Mutating a nanobody against a thioredoxin family protein

The target is a thioredoxin family protein from Erysipelothrix sp.: MKTLLFPTGKHLVEVPCNTCDATYSLSEVAHRVAQKFENIEYHLLPMDEQLPEIAKAWDVTQVPALVLIDEGEIVGKVHGYQPDEILELYIQAKMKEEIY

The starting nanobody, numbered sequentially along its chain, is: DVQLVESGGGLVQPGGSLRLSCAASGRTSSIFATGWFRQAPGKEREFVVAISRSGGIKDAVSLEGRFTISRDNAKNTVYLQINSLRPEDTAVYYCASLAGDPDDDSDDEGYSYYWGQGTLVTVSS

Folding the sequences together gives this model.
Amino acid sequence: MKTLLFPTGKHLVEVPCNTCDATYSLSEVAHRVAQKFENIEYHLLPMDEQLPEIAKAWDVTQVPALVLIDEGEIVGKVHGYQPDEILELYIQAKMKEEIY
Amino acid sequence: DVQLVESGGGLVQPGGSLRLSCAASGRTSSIFATGWFRQAPGKEREFVVAISRSGGIKDAVSLEGRFTISRDNAKNTVYLQINSLRPEDTAVYYCASLAGDPDDDSDDEGYSYYWGQGTLVTVSS
Repeated sequence: MKTLLFPTGKHLVEVPCNTCDATYSLSEVAHRVAQKFENIEYHLLPMDEQLPEIAKAWDVTQVPALVLIDEGEIVGKVHGYQPDEILELYIQAKMKEEIY
Repeated sequence: DVQLVESGGGLVQPGGSLRLSCAASGRTSSIFATGWFRQAPGKEREFVVAISRSGGIKDAVSLEGRFTISRDNAKNTVYLQINSLRPEDTAVYYCASLAGDPDDDSDDEGYSYYWGQGTLVTVSS
């Protein structure tokens, strides 16, 4: 799936859950994991009126989600709880990157 | 959906070894990675080791290589070999798999975690 929001480069983009009352923070994990890769940037989408439209366009049906974008192409999505080490393996495989 | 069942836990003496099993059923072809986690009484669940579909292995550095993961694809089973057991290894051990969501036929595949119910390992002091 192609997207115009992140047309170049490698991105981890979080689609947040505003209504979830969870002790787990995907944002903290995703930010921490992204820092291990030299060429990958983390982004948290703002909670504004565009968010539902973006989630629908990206076929995101469960939140919070982390969407993997490589040169404008969605190459993967994960939902909910993501241990650092498993997320690292997933990113390495989907974006063909190594830990820095 | 994927279902996971751990087995092989029990009471062992310090210095001993155990092999835990994580048997997968259901949509096992959608599994991207399987990992082992543990939770000691009164502590948070911690990562132990994981193996990906391609064979990549990630382990927790603090465990100093005492934990070895392996996989038998014919049995849809992942193993955790625990050597040189110590009292601090006493915990409930969980396997979890990152697997593709049902009915997701997009090129950008969605993934979720599926957890087993756990198996108790007790190391006597």

All structures and binding effects here are computed, not measured, and may be mistaken.

1. We begin with Y111W in the nanobody's CDR3. The tyrosine rests against target Y90, and its backbone hydrogen-bonds with that of target K77 and H79. The candidate scores below its parent, the starting design, and is dropped. No reliable binding pose emerges, so we can only guess that the larger ring disturbs the strand pairing.

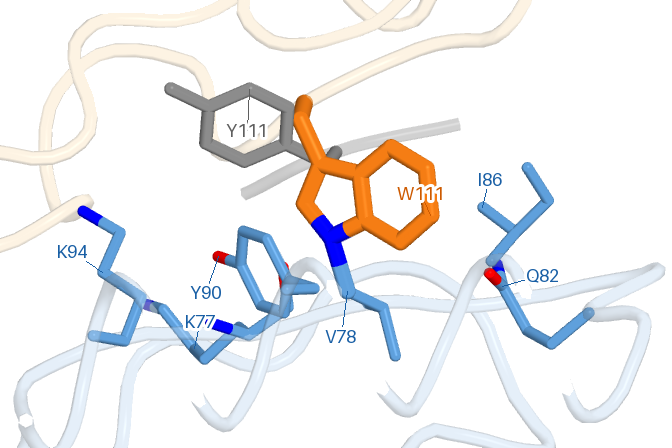
Y111W near target K77, V78 and Y90, with the old side chain gray, the new one orange and target residues blue. In every panel, a dashed line is a polar contact in that particular model; the description keeps to bonds found in a majority of the models.

2. Next door is G110M, at a glycine that only grazes target K77 and H79. This candidate is predicted to bind better and becomes the parent. Methionine lies against target V60, Q62, K77 and H79, although binder D101 loses its hydrogen bond to H79. Burying more surface may help, as may replacing a very flexible residue.

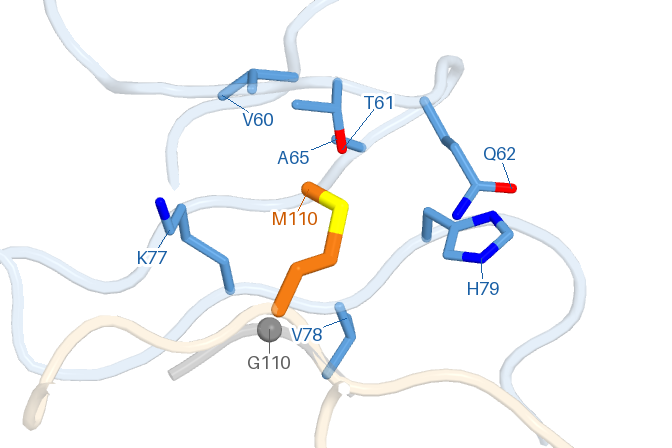
G110M with target V60, Q62, K77 and H79.

3. In CDR1, A33I replaces an alanine that just brushes target I86. The candidate scores about level with the parent, which stays. Isoleucine reaches target I86, L89 and Y90, but binder F32 and K58 lose L89 as neighboring contacts shuffle. Gains and losses plausibly cancel.

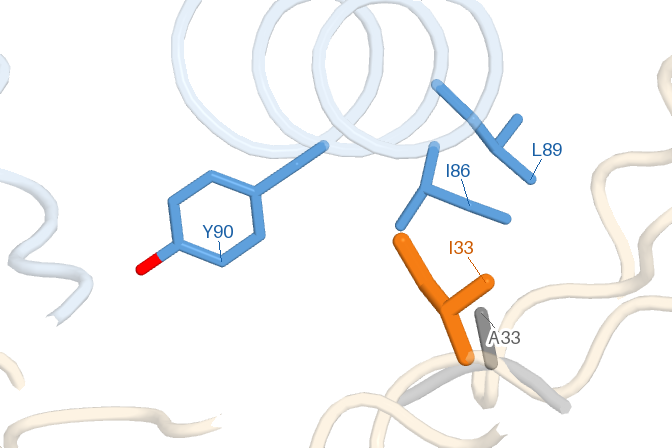
A33I with target I86, L89 and Y90.

4. Now take S52G in CDR2, where the serine makes only glancing contact with target L89. Predicted binding is essentially unchanged, and we keep the parent. Glycine is just as marginal there, suggesting that the serine side chain contributes little.

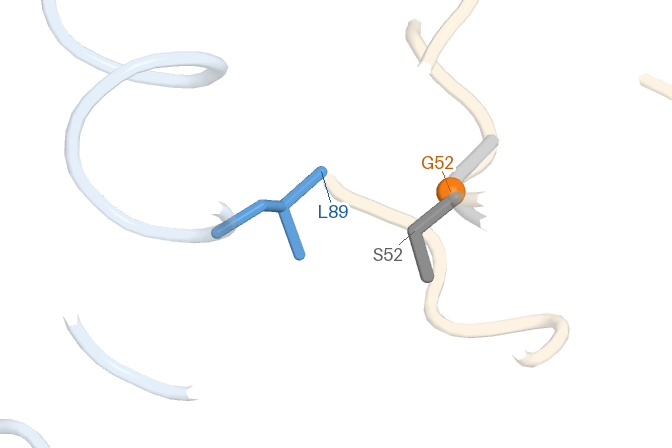
S52G beside target L89.

5. L98V shortens a CDR3 leucine that sits against target I86 and Y90. The candidate is predicted to bind worse and is set aside. Valine holds on to I86 but loses Y90, so leucine's extra reach probably matters for covering this hydrophobic face of the helix.

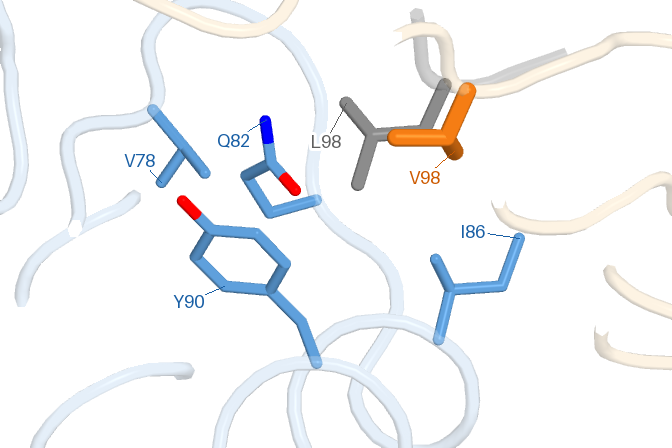
L98V with target I86 and Y90.

6. With D108P we alter a CDR3 aspartate that touches target M1 and hydrogen-bonds to its backbone, while its own backbone bonds to target K77. This scores above the parent and takes its place. Proline keeps the K77 bond and lies along the target strand from I74 to K77. Elsewhere, binder S106 gains contact with target D59 and a hydrogen bond to K77. The nonpolar ring likely suits the strand and may also steady the loop.

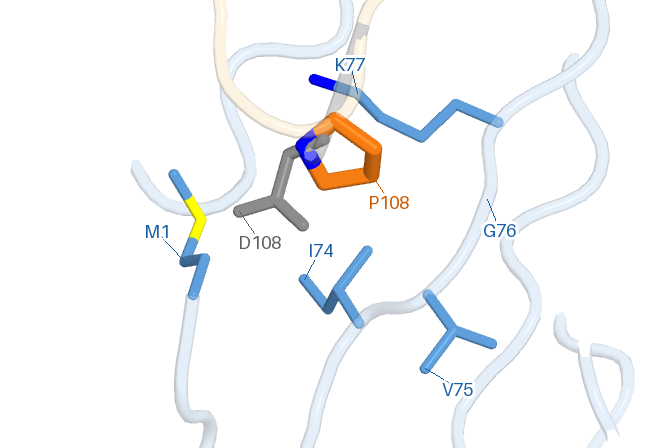
D108P with target M1 and the strand from I74 to K77.

7. Back in CDR2, G56T changes a glycine that scarcely meets target L89. The prediction is for better binding, so we carry the threonine forward. It settles against L89, and binder W115 picks up target P83. A small side chain closing the gap beside that leucine is a plausible reason.

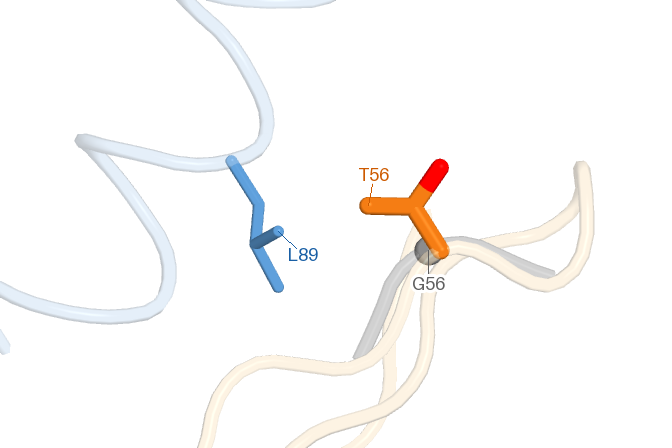
G56T beside target L89.

8. We try A33I on the current parent, whose alanine still only skims target I86. The candidate scores below the parent, and alanine stays. Isoleucine again meets target I86, L89 and Y90 while binder F32 and K58 lose L89, and this time W115 also loses target P83. The added bulk seems to displace existing contacts, at a cost that depends on the surrounding sequence.

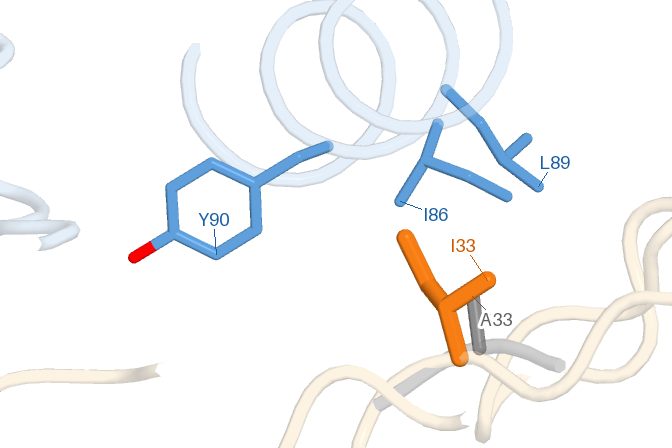
A33I in the current parent, with target I86, L89 and Y90.

9. M110E puts a charge in place of the methionine lying against target V60, Q62, K77 and H79. It is predicted to bind worse, and we discard it. Glutamate hydrogen-bonds to target T61, including its backbone, but gives up Q62 and H79. The new bonds may not repay the cost of drawing a carboxylate out of water next to V60.

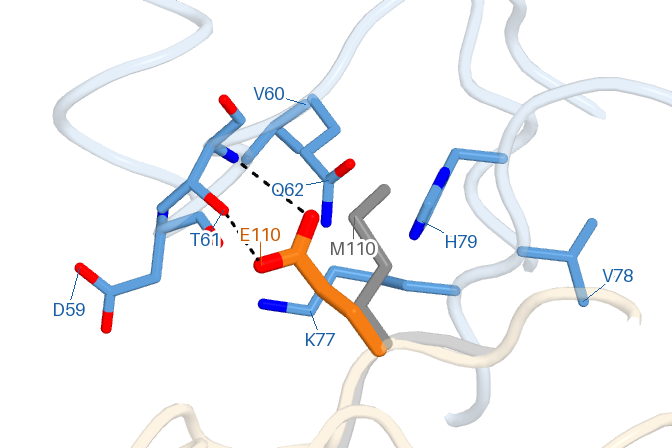
M110E with target V60, T61, Q62, K77 and H79.

10. D101E lengthens a CDR3 aspartate that, in this parent, hydrogen-bonds to target Q62. The candidate scores below the parent and goes no further. Glutamate finds no lasting contact with the target. Since the charge is the same, the bond probably depends on the shorter side chain.

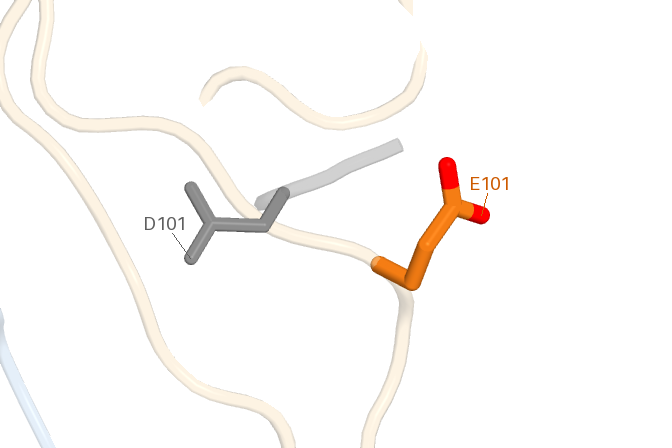
D101E, with the old binder laid onto the new pose and no target residue near enough to draw.

11. Consider P108I, at the proline that lines target I74 to K77 and makes a backbone hydrogen bond to K77. Predicted binding is worse, so proline remains. Isoleucine makes all the same contacts, which leaves them unable to explain the difference. Proline's restraint on the backbone may be what is missing.

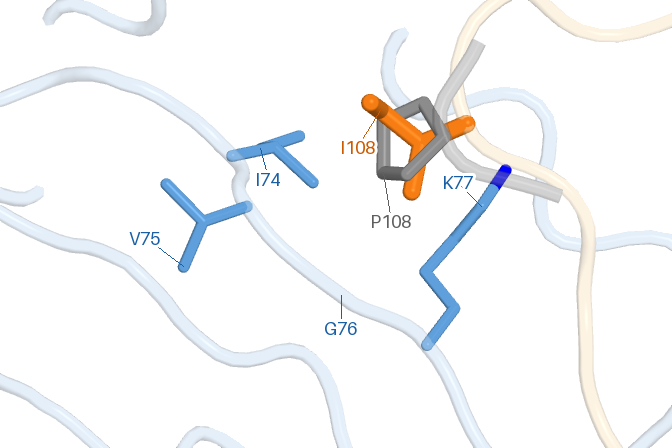
P108I along target I74, V75, G76 and K77.

12. In CDR1, F32M replaces a phenylalanine nestled against target L89, Y90 and A93. This one scores below the parent and is not kept. Methionine retains only Y90. A broad, rigid ring apparently covers this stretch of helix better than a thin, flexible chain.

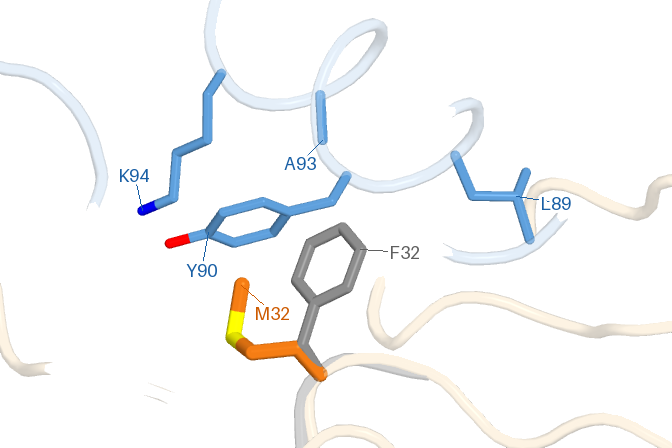
F32M with target L89, Y90 and A93.

13. Y113H changes a CDR3 tyrosine in contact with target Y81, Q82, P83 and I86. The candidate scores much like the parent, which we retain. Histidine keeps Q82, P83 and I86 and hydrogen-bonds to the backbone of Y81, while binder W115 moves from P83 to Y81. Tyrosine itself seems dispensable, and the new bond brings no evident gain.

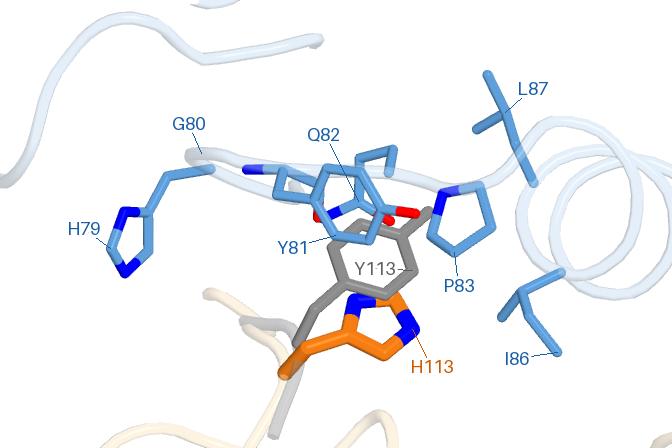
Y113H with target Y81, Q82, P83 and I86.

14. P108D restores the starting aspartate where proline lies along target I74 to K77. The candidate scores far below the parent and is rejected. Aspartate only grazes target M1 and K77, and the backbone hydrogen bond is gone. It likely forfeits both the nonpolar contact and the loop stiffness that proline supplies.

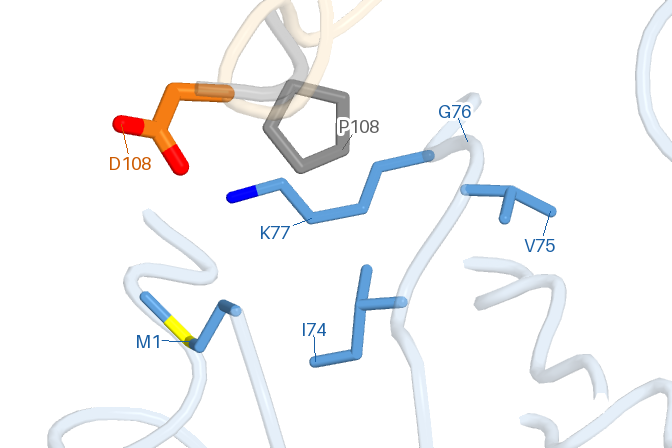
P108D with target M1 and the strand from I74 to K77.

15. Y113I puts a branched aliphatic side chain in place of the tyrosine touching target Y81, Q82, P83 and I86. It is predicted to bind better and becomes the parent. Isoleucine contacts only P83 and I86, but other parts of CDR3 engage: binder D104 hydrogen-bonds to target T61, the backbone of D107 bonds to target D59, and M110 reaches T61. Perhaps isoleucine, which favors extended backbones, lets the loop seat better.

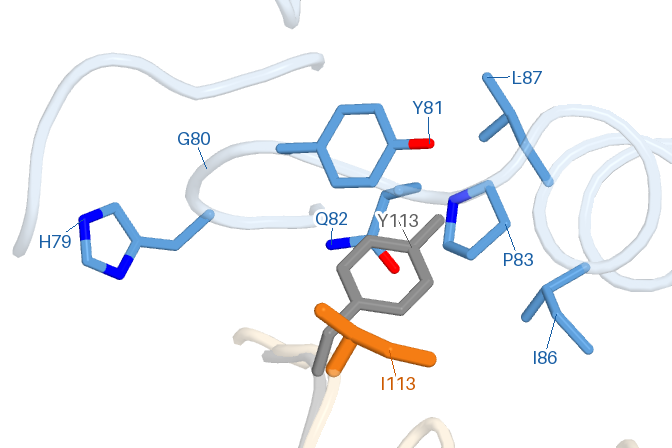
Y113I with target Y81, Q82, P83 and I86.

16. M110P replaces the methionine that now spans target V60, T61, Q62, K77 and H79. The candidate scores about the same, so the parent stands. Proline touches only H79, while binder S106 and the backbone of D107 gain hydrogen bonds to target K77, and D101 switches from Q62 to H79. Methionine's broad contact is apparently replaceable, perhaps by a stiffer loop with different bonds.

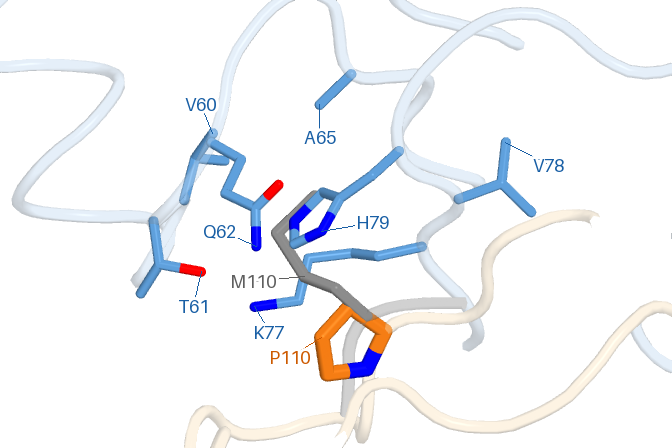
M110P with target V60, T61, Q62, K77 and H79.

The best design is candidate 15, carrying G56T+D108P+G110M+Y113I. It has a confidently modelled interface and is predicted to bind far better than the start: DVQLVESGGGLVQPGGSLRLSCAASGRTSSIFATGWFRQAPGKEREFVVAISRSGTIKDAVSLEGRFTISRDNAKNTVYLQINSLRPEDTAVYYCASLAGDPDDDSDPEMYSIYWGQGTLVTVSS

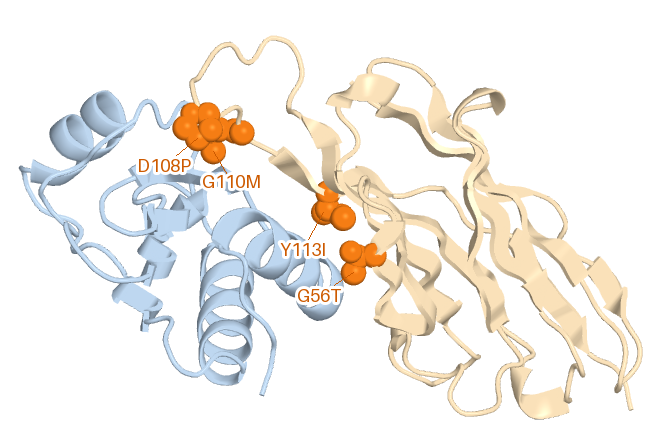
The final complex, target pale blue and binder pale orange, with side chains changed from the start as orange spheres.

So what does this target want? The predictions favor hydrophobic cover for its P83 and the helix face of I86, L89, Y90 and A93. On the binder, that means an aromatic ring at 32, leucine's reach at 98, isoleucine at 113 and a small side chain such as threonine at 56. Framework F37, F47 and W115 also make contact, and binder K58 forms a salt bridge with target E88, though none of these is mutated here.

Along the target strand from I74 to H79, the predictions favor proline at binder 108, an uncharged methionine or proline at 110, and tyrosine at 111, whose backbone pairs with the strand. The short aspartate at binder 101 reaches target Q62, with D104 and D107 bonding to the same target loop.

They disfavor acidic residues at binder 108 and 110, extra bulk at 33 and 111, a longer side chain at 101, and thinner or shorter ones at 32 and 98. An added contact or hydrogen bond is no guarantee of better predicted binding.